Fitting an antibody to an arginine-rich, partly hydrophobic site

How does an antibody hold a surface where arginines stand among hydrophobic side chains? Arginine's charged tip needs acids or hydrogen-bond acceptors, while its hydrocarbon stem and greasy neighbours need close nonpolar cover. Such a site, formed by helices and adjoining strands, lies on a nucleotidyltransferase domain-containing protein from Phycisphaerales. All structures and binding effects here, however plausible, are computed rather than measured.

Target: MPADAPSSESIAAFCKRWGIRELWLFGSLARGDSTPGSDADVLAIFEPDATTSTWDWPEMTDELAAIFGRPVDLLSAGVLRNPFRRESIMASRRVLYAA

Starting antibody Fv: VH: EVKLHQSGAELVNPGASVKISCKAPGYTYNNYIMEWVKQRPGHGLEWIGEIFLPVGVTNYNEKFKDKATFTADTSSNTAYMQLSSLTSDDSAVYYCAKDQMLYWGQGTTVTVSS VL: DIELTQSPSSMYASLGERVTITCKASQDSSSYFNWFQQKPGKSPKTLIYHTSNLMDGVPSRFSGSGSGQDYSLIISSLEFEDMGIYYCLQDYGDTLTFGGGTKLELK

Predicted starting complex, target first:
């Protein structure tokens, strides 16, 4: 029961701005075993025609941190290539936005 | 030994589309990655992109974003790559490869008629 | 831009020789670095995964090593069946990149 859960409207606006097709929450916040000091673990899946680059990453991360009210660890789809990370992410993920 | 079976060779007209299939064995685990690779004669290997299954997340090499589209039928353990707007540069052997490219299909030759 | 420079592009070697093929990455790998062998008319076959792990069925004369940006495939004693083209592959961020290949021919 997070007191300041991000609004779906803020998440949707963020995703549309950055060309994100899906946004996933995973890790301790998604499992419900977070502490007040826990970062939000978030994975972004971009539209095929998105123009977002690694240069945009700091701005996206800061914007999400403001939406979540805590630090955000923002990841991209490539992390799913690691089988241990993939299994862990898939076990805990919650879909925050899907286009 | 994981054996991936790809659909057969294709001879197609310029401007057409082709859809290549890649079937994984029935004992394949639910969560896997299918990679797609292009090899033209006398050229090396080029990564086209990947699809993470069963969720269907796709990730494309920028060079192929407007050329290739990945889909899958998870009930049959079959992944697909569609190539659109074919030109002679698309004549190549196309491979599927599973999970960090540990296992490779036999290849599908696509020949675009001039 | 991710670049993966594979050397040499081709080489001749004699049976029993030690063969070293190198790849130099422009960036550190994100999670893995793999090596493949391709014989004429055949699909690629994975030899080494995660830098140094041999795939099942790959002869122990093959080994891999490396870290950071510098990776090597070593054949300790070349055999006739080892002729073919060798490729490296790097995982970086959202991109997978193959090296340009090394054609290995019998002297």
């Amino acid at each position: 029961m997070p007191a300041d859960a991000p609004s779906s409207e803020s998440i949707a606006a963020f995703c549309k701005r950055w060309g994100i097709r899906e946004l996933w929450l995973f890790g301790s916040l998604a499992r419900g075993d977070s502490t007040p000091g826990s970062d939000a673990d978030v994975l972004a899946i971009f539209e095929p025609d998105a123009t977002t680059s690694t240069w945009d990453w700091p701005e996206m991360t800061d914007e999400l941190a403001a939406i979540f009210g805590r630090p955000v660890d923002l990841l991209s789809a490539g992390v799913l290539r690691n089988p241990f990370r993939r299994e862990s992410i898939m076990a805990s993920r919650r879909v925050l936005y899907a286009a | 030994e994981v054996k991936l079976h790809q659909s057969g060779a294709e001879l197609v007209n310029p401007g057409a589309s082709v859809k290549i299939s890649c079937k994984a064995p029935g004992y394949t685990y639910n969560n896997y990655i299918m990679e797609w690779v292009k090899q033209r004669p006398g050229h090396g290997l080029e990564w086209i992109g990947e699809i993470f299954l069963p969720v269907g997340v796709t990730n494309y090499n920028e060079k192929f974003k407007d050329k290739a589209t990945f889909t899958a039928d998870t009930s049959s353990n079959t992944a697909y790559m569609q190539l659109s707007s074919l030109t002679s540069d698309d004549s190549a052997v196309y491979y599927c490869a599973k999970d960090q490219m540990l296992y490779w299909g036999q290849g599908t030759t696509v020949t675009v008629s001039s | 831009d991710i670049e993966l420079t594979q050397s040499p592009s081709s080489m001749y070697a004699s049976l029993g020789e030690r063969v070293t093929i190198t790849c130099k990455a422009s960036q550190d790998s994100s999670s893995y670095f793999n090596w493949f062998q391709q014989k004429p008319g055949k699909s690629p076959k994975t030899l080494i995964y995660h830098t140094s792990n041999l795939m099942d069925g790959v002869p122990s004369r093959f080994s891999g090593s490396g870290s950071g940006q510098d990776y090597s495939l070593i054949i300790s004693s070349l055999e006739f069946e080892d002729m073919g083209i060798y490729y490296c592959l790097q995982d970086y961020g959202d991109t997978l990149t193959f090296g340009g290949g090394t054609k290995l021919e019998l002297k």

H: and L: mark the antibody's heavy and light chains, and unprefixed residues belong to the target. Numbering is sequential along each chain. Each round mutates the working design, the best one so far.

Round 1. H:Ile33, in CDR-H1, rests against Arg81 and Arg86, and H:Val55, in CDR-H2, against Met90. What does H:Ile33Trp/Val55Leu do to binding? Result: It is predicted to impair binding severely, and the pair is discarded. The variant has no reliable placement on the target. Both side chains grow, so crowding is possible, but neither can be singled out.

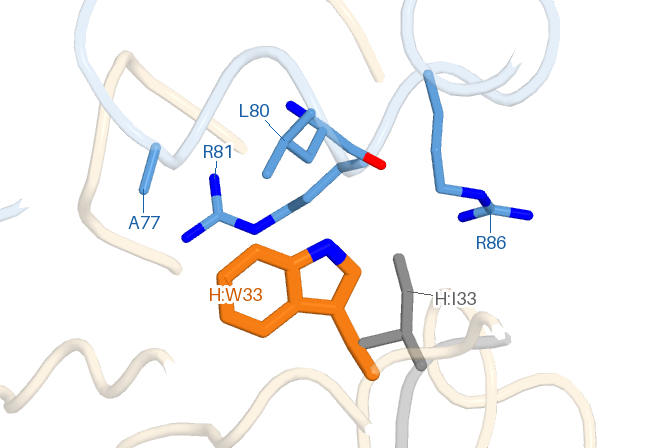
H:Ile33Trp near Leu80, Arg81 and Arg86, with the old side chain gray, the new one orange and target residues blue. Each close-up shows one of several predicted models, with close polar atoms joined by dashes; a bond that most other predictions lack is treated as absent in the text.

Round 2. In CDR-H2, H:Phe52 touches Ala77, Leu80 and Arg81, and H:Val57 touches Trp24 and Ile45. H:Met101, in CDR-H3, has no lasting contact. Does H:Phe52Leu/Val57Leu/Met101Ile weaken or strengthen the association? Result: Neither, as modelled, so the working design stays. H:Leu52 lies against Arg86 and Met90 instead, H:Leu57 keeps the valine's partners, and H:Ile101 stays out of contact. H:Asn31 and H:Ile33 pick up contacts nearby. The hydrophobic packing seems rearranged without net gain.

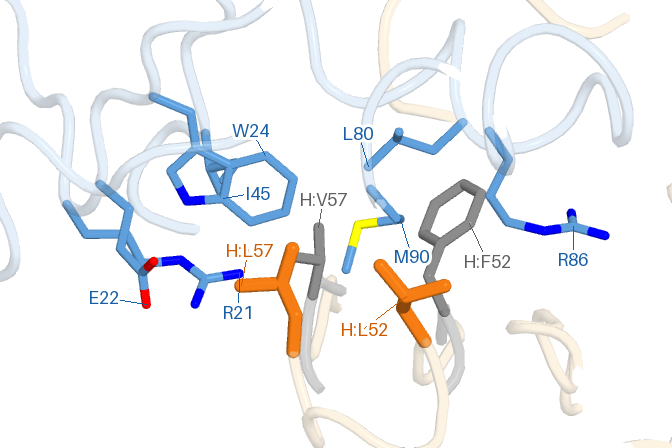
H:Phe52Leu/Val57Leu with Trp24, Ile45, Leu80, Arg86 and Met90.

Round 3. H:Ile33 lies on Arg81 and Arg86, H:Asp99 in CDR-H3 only grazes Arg86, and L:Ser31 in CDR-L1 makes no regular contact. Which binds more tightly, the working design or H:Ile33Phe/Asp99Glu with L:Ser31Gly? Result: The working design does, by prediction, and it is retained. The variant's position is uncertain, so contacts cannot explain the loss.

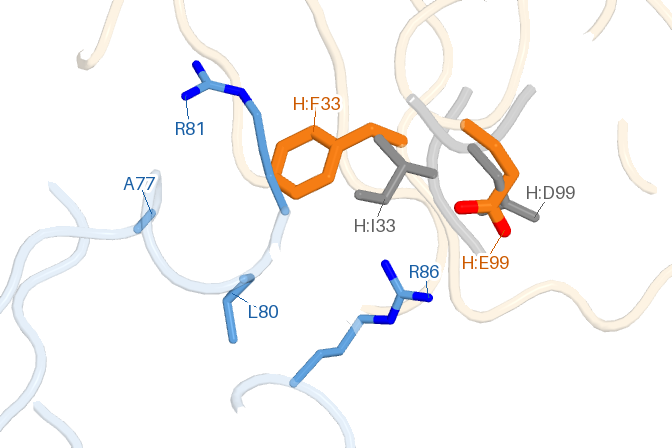
H:Ile33Phe/Asp99Glu with Ala77, Leu80, Arg81 and Arg86.

Round 4. H:Glu35, in CDR-H1, brushes Arg81; H:Glu50, in CDR-H2, packs against it and forms a salt bridge; H:Phe52 covers Ala77, Leu80 and Arg81. What is your best estimate for H:Glu35Arg/Glu50Gln/Phe52Ser? Result: Binding weakens greatly, by the computed estimate, and the set is dropped. No dependable complex emerges. Removing two acids and adding a positive charge beside Arg81 probably hurts, as may losing the ring, though these effects are not separated.

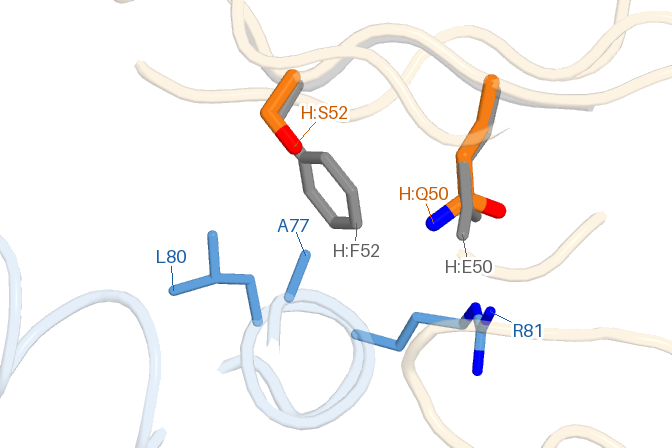
H:Glu50Gln/Phe52Ser laid onto the working design's pose, with Ala77, Leu80 and Arg81.

Round 5. H:Asn31, in CDR-H1, skims Arg86 and Met90, H:Phe52 sits on Ala77, Leu80 and Arg81, and H:Gln100, in CDR-H3, hydrogen-bonds to Arg81's backbone. What is the verdict on H:Asn31Asp/Phe52Leu/Gln100Pro? Result: Unfavourable, with weaker predicted binding, so nothing is kept. The binding geometry is unresolved. Leucine was tolerated in round 2, which casts suspicion on the other mutations. Proline cannot make glutamine's hydrogen bond and may distort the loop.

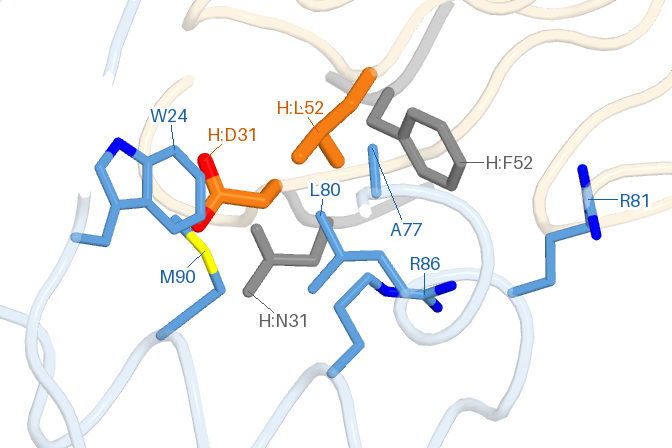
H:Asn31Asp/Phe52Leu with Ala77, Leu80, Arg81, Arg86 and Met90.

Round 6. H:Ile33 contacts Arg81 and Arg86, while H:Asn59, in CDR-H2, hardly reaches Arg81 and H:Asp99 hardly reaches Arg86. Does H:Ile33Trp/Asn59Phe/Asp99Glu lose affinity? Result: No, it gains predicted affinity and becomes the working design. H:Trp33 lies against Leu80 and Arg81 and hydrogen-bonds to Leu80's backbone. H:Phe59 covers Ala77 and Gly78, and the longer H:Glu99 forms a salt bridge with Arg86. The antibody shifts: H:Phe52 trades Arg81 for Arg86, and H:Asn31 engages Arg86 and Met90. The new contacts suit the site, but credit belongs to the set, especially as H:Trp33 and H:Glu99 each appeared in a poorer variant.

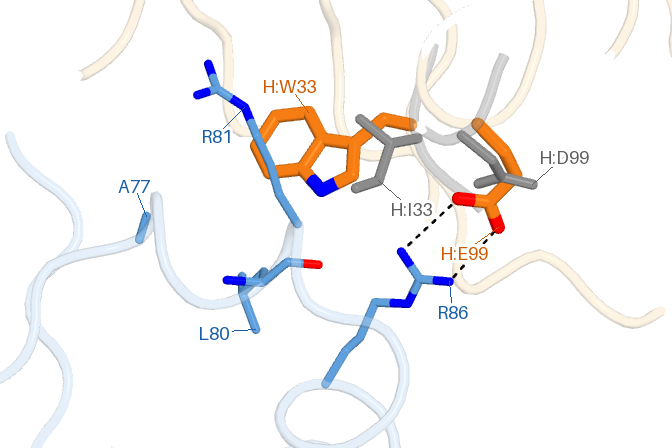
H:Ile33Trp/Asp99Glu with Ala77, Leu80, Arg81 and Arg86.

Round 7. In CDR-H1, H:Tyr29 touches and hydrogen-bonds to Glu87, while H:Asn31 touches Met90 and bonds to Arg86 through its own backbone. Explain what H:Tyr29Arg/Asn31Ala does to binding. Result: It leaves predicted binding about the same and is not adopted. H:Arg29 finds no steady partner, suggesting that the Glu87 contact is dispensable. H:Ala31 keeps both of asparagine's interactions, consistent with a role played largely by the main chain.

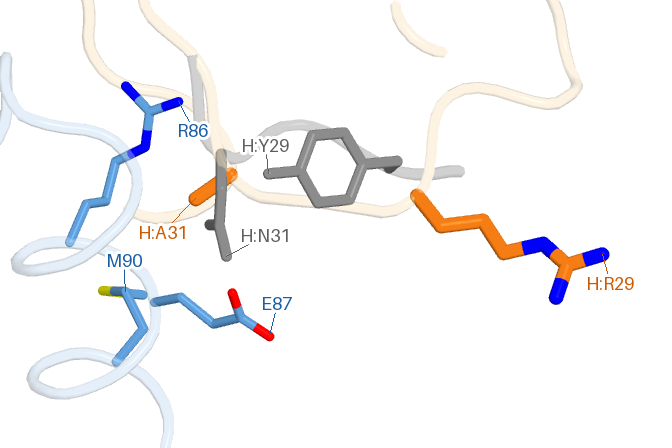
H:Tyr29Arg/Asn31Ala with Arg86, Glu87 and Met90.

Round 8. H:Asn31 meets Arg86 and Met90, and its neighbour H:Tyr32 lightly touches Arg86. Does H:Asn31Ser/Tyr32Arg weaken or strengthen the association? Result: It weakens it sharply in the prediction, and the pair is set aside. The model cannot place this variant with confidence. Since H:31 tolerated alanine, the likelier cause is a new positive charge near Arg86, though that mutation is not tested alone.

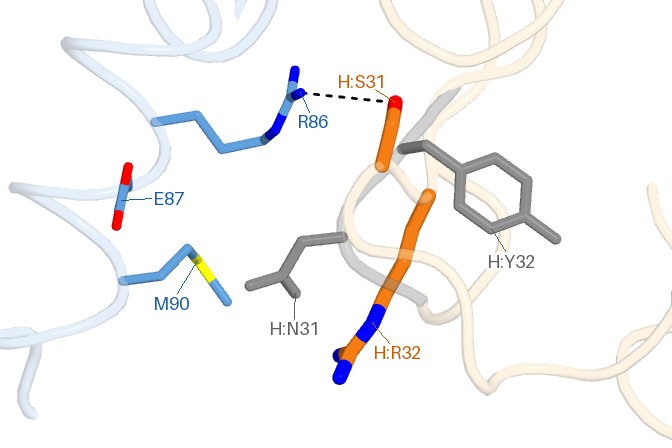
H:Asn31Ser/Tyr32Arg with Arg86, Glu87 and Met90.

Round 9. H:Trp33 lies on Leu80 and Arg81 and hydrogen-bonds to the Leu80 backbone. Compare H:Trp33Tyr with the working design: which binds more tightly? Result: The working design is expected to, so tryptophan stays. Tyrosine keeps the packing but loses the hydrogen bond. L:Gly93 and L:Asp94, in CDR-L3, also lose their backbone bonds to Arg81, although H:Glu50 regains packing there. The indole apparently offers both a broad face and a well-placed NH donor, which a phenol does not reproduce.

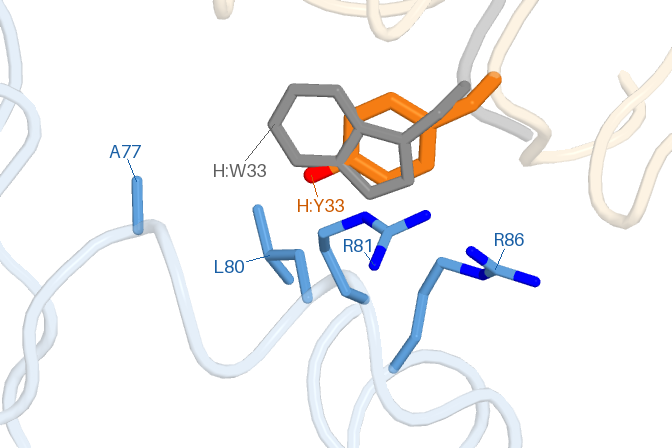
H:Trp33Tyr with Ala77, Leu80, Arg81 and Arg86.

Round 10. H:Phe52 now sits among Leu80, Arg86 and Met90. Would you estimate that H:Phe52Trp strengthens, weakens or preserves binding? Result: It weakens it greatly, by the computed estimate, and phenylalanine remains. No trustworthy arrangement of the complex is found. The larger indole probably overfills this space.

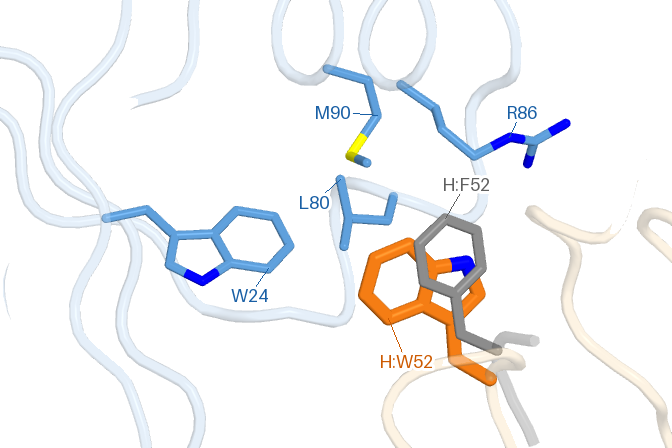
H:Phe52Trp with Trp24, Leu80, Arg86 and Met90.

Round 11. L:Gly93 hydrogen-bonds to Arg81 through its backbone. What is the verdict on L:Gly93Val? Result: Neutral, with predicted binding essentially unchanged, so glycine stays. Valine makes the same bond, and H:Gln100 adds packing against Arg81. The added side chain finds no target partner, which may be why it matters little.

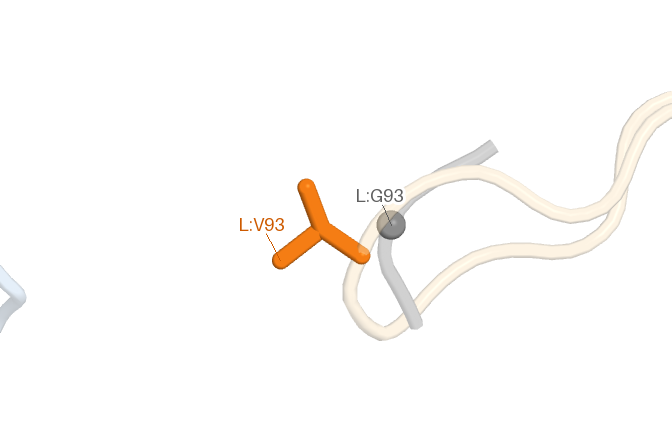
Close-up of L:Gly93Val, with no target residue near enough to draw.

Round 12. H:Glu50 forms a salt bridge with Arg81. Does H:Glu50Asp lose affinity? Result: No, computed affinity rises, and the mutation joins the working design. The salt bridge persists and L:Asp94 gains a hydrogen bond to Ser76, while H:Asn31 and H:Pro54 lose touch with Met90. The shorter acid may hold Arg81 with less crowding or less flexibility, though the contacts do not establish this.

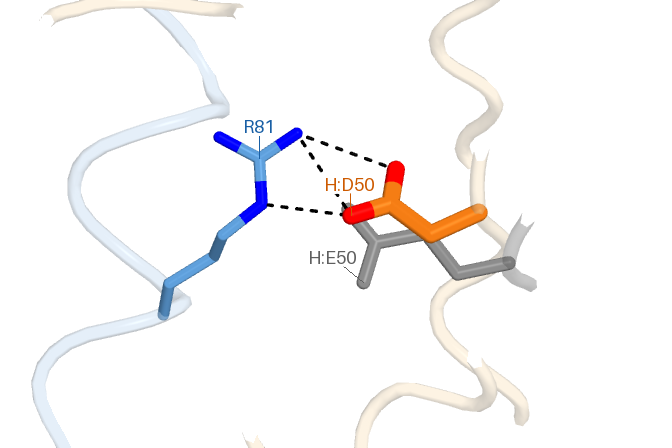
H:Glu50Asp with Arg81.

Round 13. H:Trp33 engages Leu80 and Arg81, H:Glu99 pairs with Arg86, and the L:Gly93 backbone bonds to Arg81. What does H:Trp33Ile/Glu99Tyr with L:Gly93Arg do to binding? Result: It is predicted to impair binding badly, and all three are discarded. The variant settles into no convincing position. Losing the indole, losing a salt bridge and adding positive charge near Arg81 could each contribute.

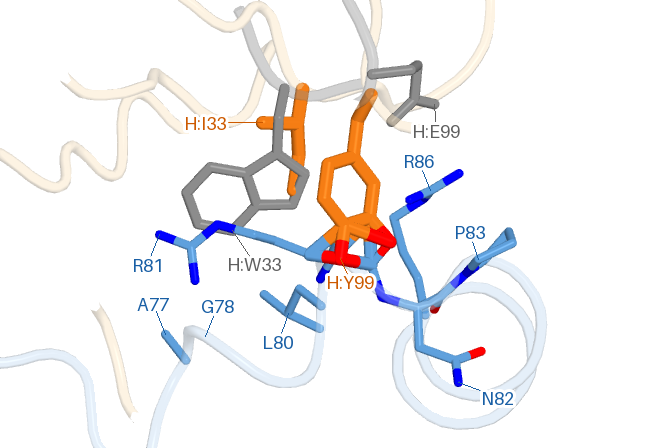
H:Trp33Ile/Glu99Tyr with Leu80, Arg81, Asn82, Pro83 and Arg86.

Round 14. In CDR-H2, the H:Gly56 backbone hydrogen-bonds to Arg21, and H:Val57 touches Ile45. Does H:Gly56His/Val57Ile weaken or strengthen the association? Result: It strengthens it, as modelled, and both mutations are carried forward. H:His56 keeps the backbone bond, while H:Ile57 reaches Ala77 as well as Ile45. Isoleucine's extra carbon plausibly fills a hydrophobic gap, but histidine may share the credit.

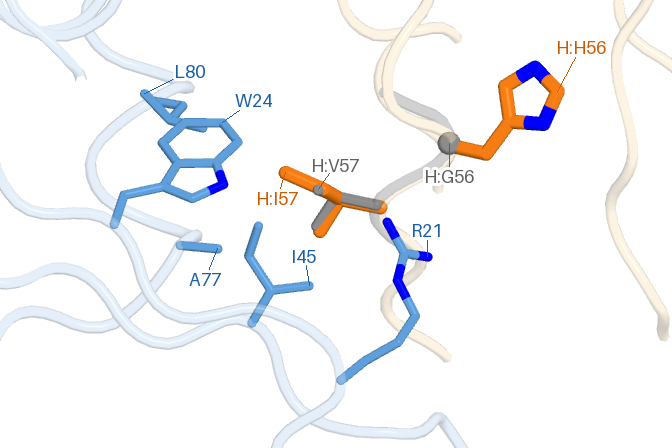
H:Gly56His/Val57Ile with Arg21, Trp24, Ile45 and Ala77.

Round 15. H:Phe52 is still bordered by Leu80, Arg86 and Met90. Which binds more tightly, H:Phe52Ile or the working design? Result: The working design, by a wide predicted margin, so it stands. The variant's placement is unreliable. Leucine was tolerated in round 2, in a different background, so shape may matter more than aromaticity: isoleucine branches next to the backbone and may fit poorly.

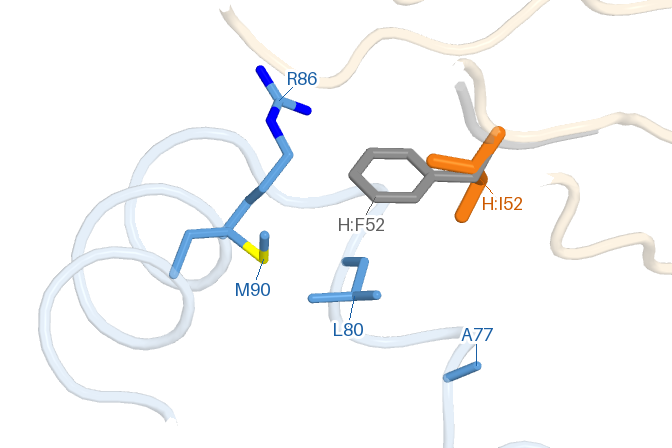
H:Phe52Ile with Ala77, Leu80, Arg86 and Met90.

The best design overall comes from round 14 and carries H:Ile33Trp/Glu50Asp/Gly56His/Val57Ile/Asn59Phe/Asp99Glu. It is predicted to bind far better than the starting antibody, with a confidently modelled interface.

Final sequence: VH: EVKLHQSGAELVNPGASVKISCKAPGYTYNNYWMEWVKQRPGHGLEWIGDIFLPVHITFYNEKFKDKATFTADTSSNTAYMQLSSLTSDDSAVYYCAKEQMLYWGQGTTVTVSS VL: DIELTQSPSSMYASLGERVTITCKASQDSSSYFNWFQQKPGKSPKTLIYHTSNLMDGVPSRFSGSGSGQDYSLIISSLEFEDMGIYYCLQDYGDTLTFGGGTKLELK

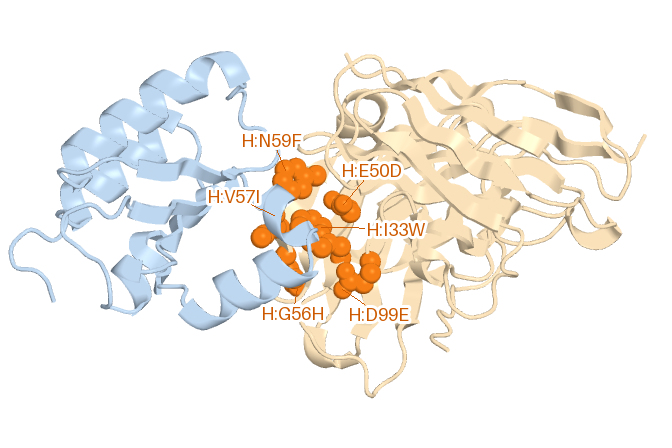
The final complex, with the target pale blue, the antibody pale orange and side chains that differ from the start as orange spheres.

What does this target want? The predictions favor acids facing its helical arginines: H:Asp50 and L:Asp91 at Arg81, and H:Glu99 at Arg86, with aspartate preferred to glutamate at H:50. H:Gln100 and L:Asp94 add hydrogen bonds around Arg81 and Ser76. They also favor closely fitted hydrophobic cover: tryptophan at H:33, which both packs against and bonds to Leu80; phenylalanine at H:52, among Leu80, Arg86 and Met90; and, each adopted alongside other mutations, phenylalanine at H:59 over Ala77 and Gly78 and isoleucine at H:57 against Ile45 and Ala77. H:31 and L:93 bond through their backbones and tolerate some change. The predictions argue against tyrosine at H:33, against tryptophan or isoleucine at H:52 and, on evidence from combined mutations only, against removing acids or adding positive charge near Arg81 and Arg86.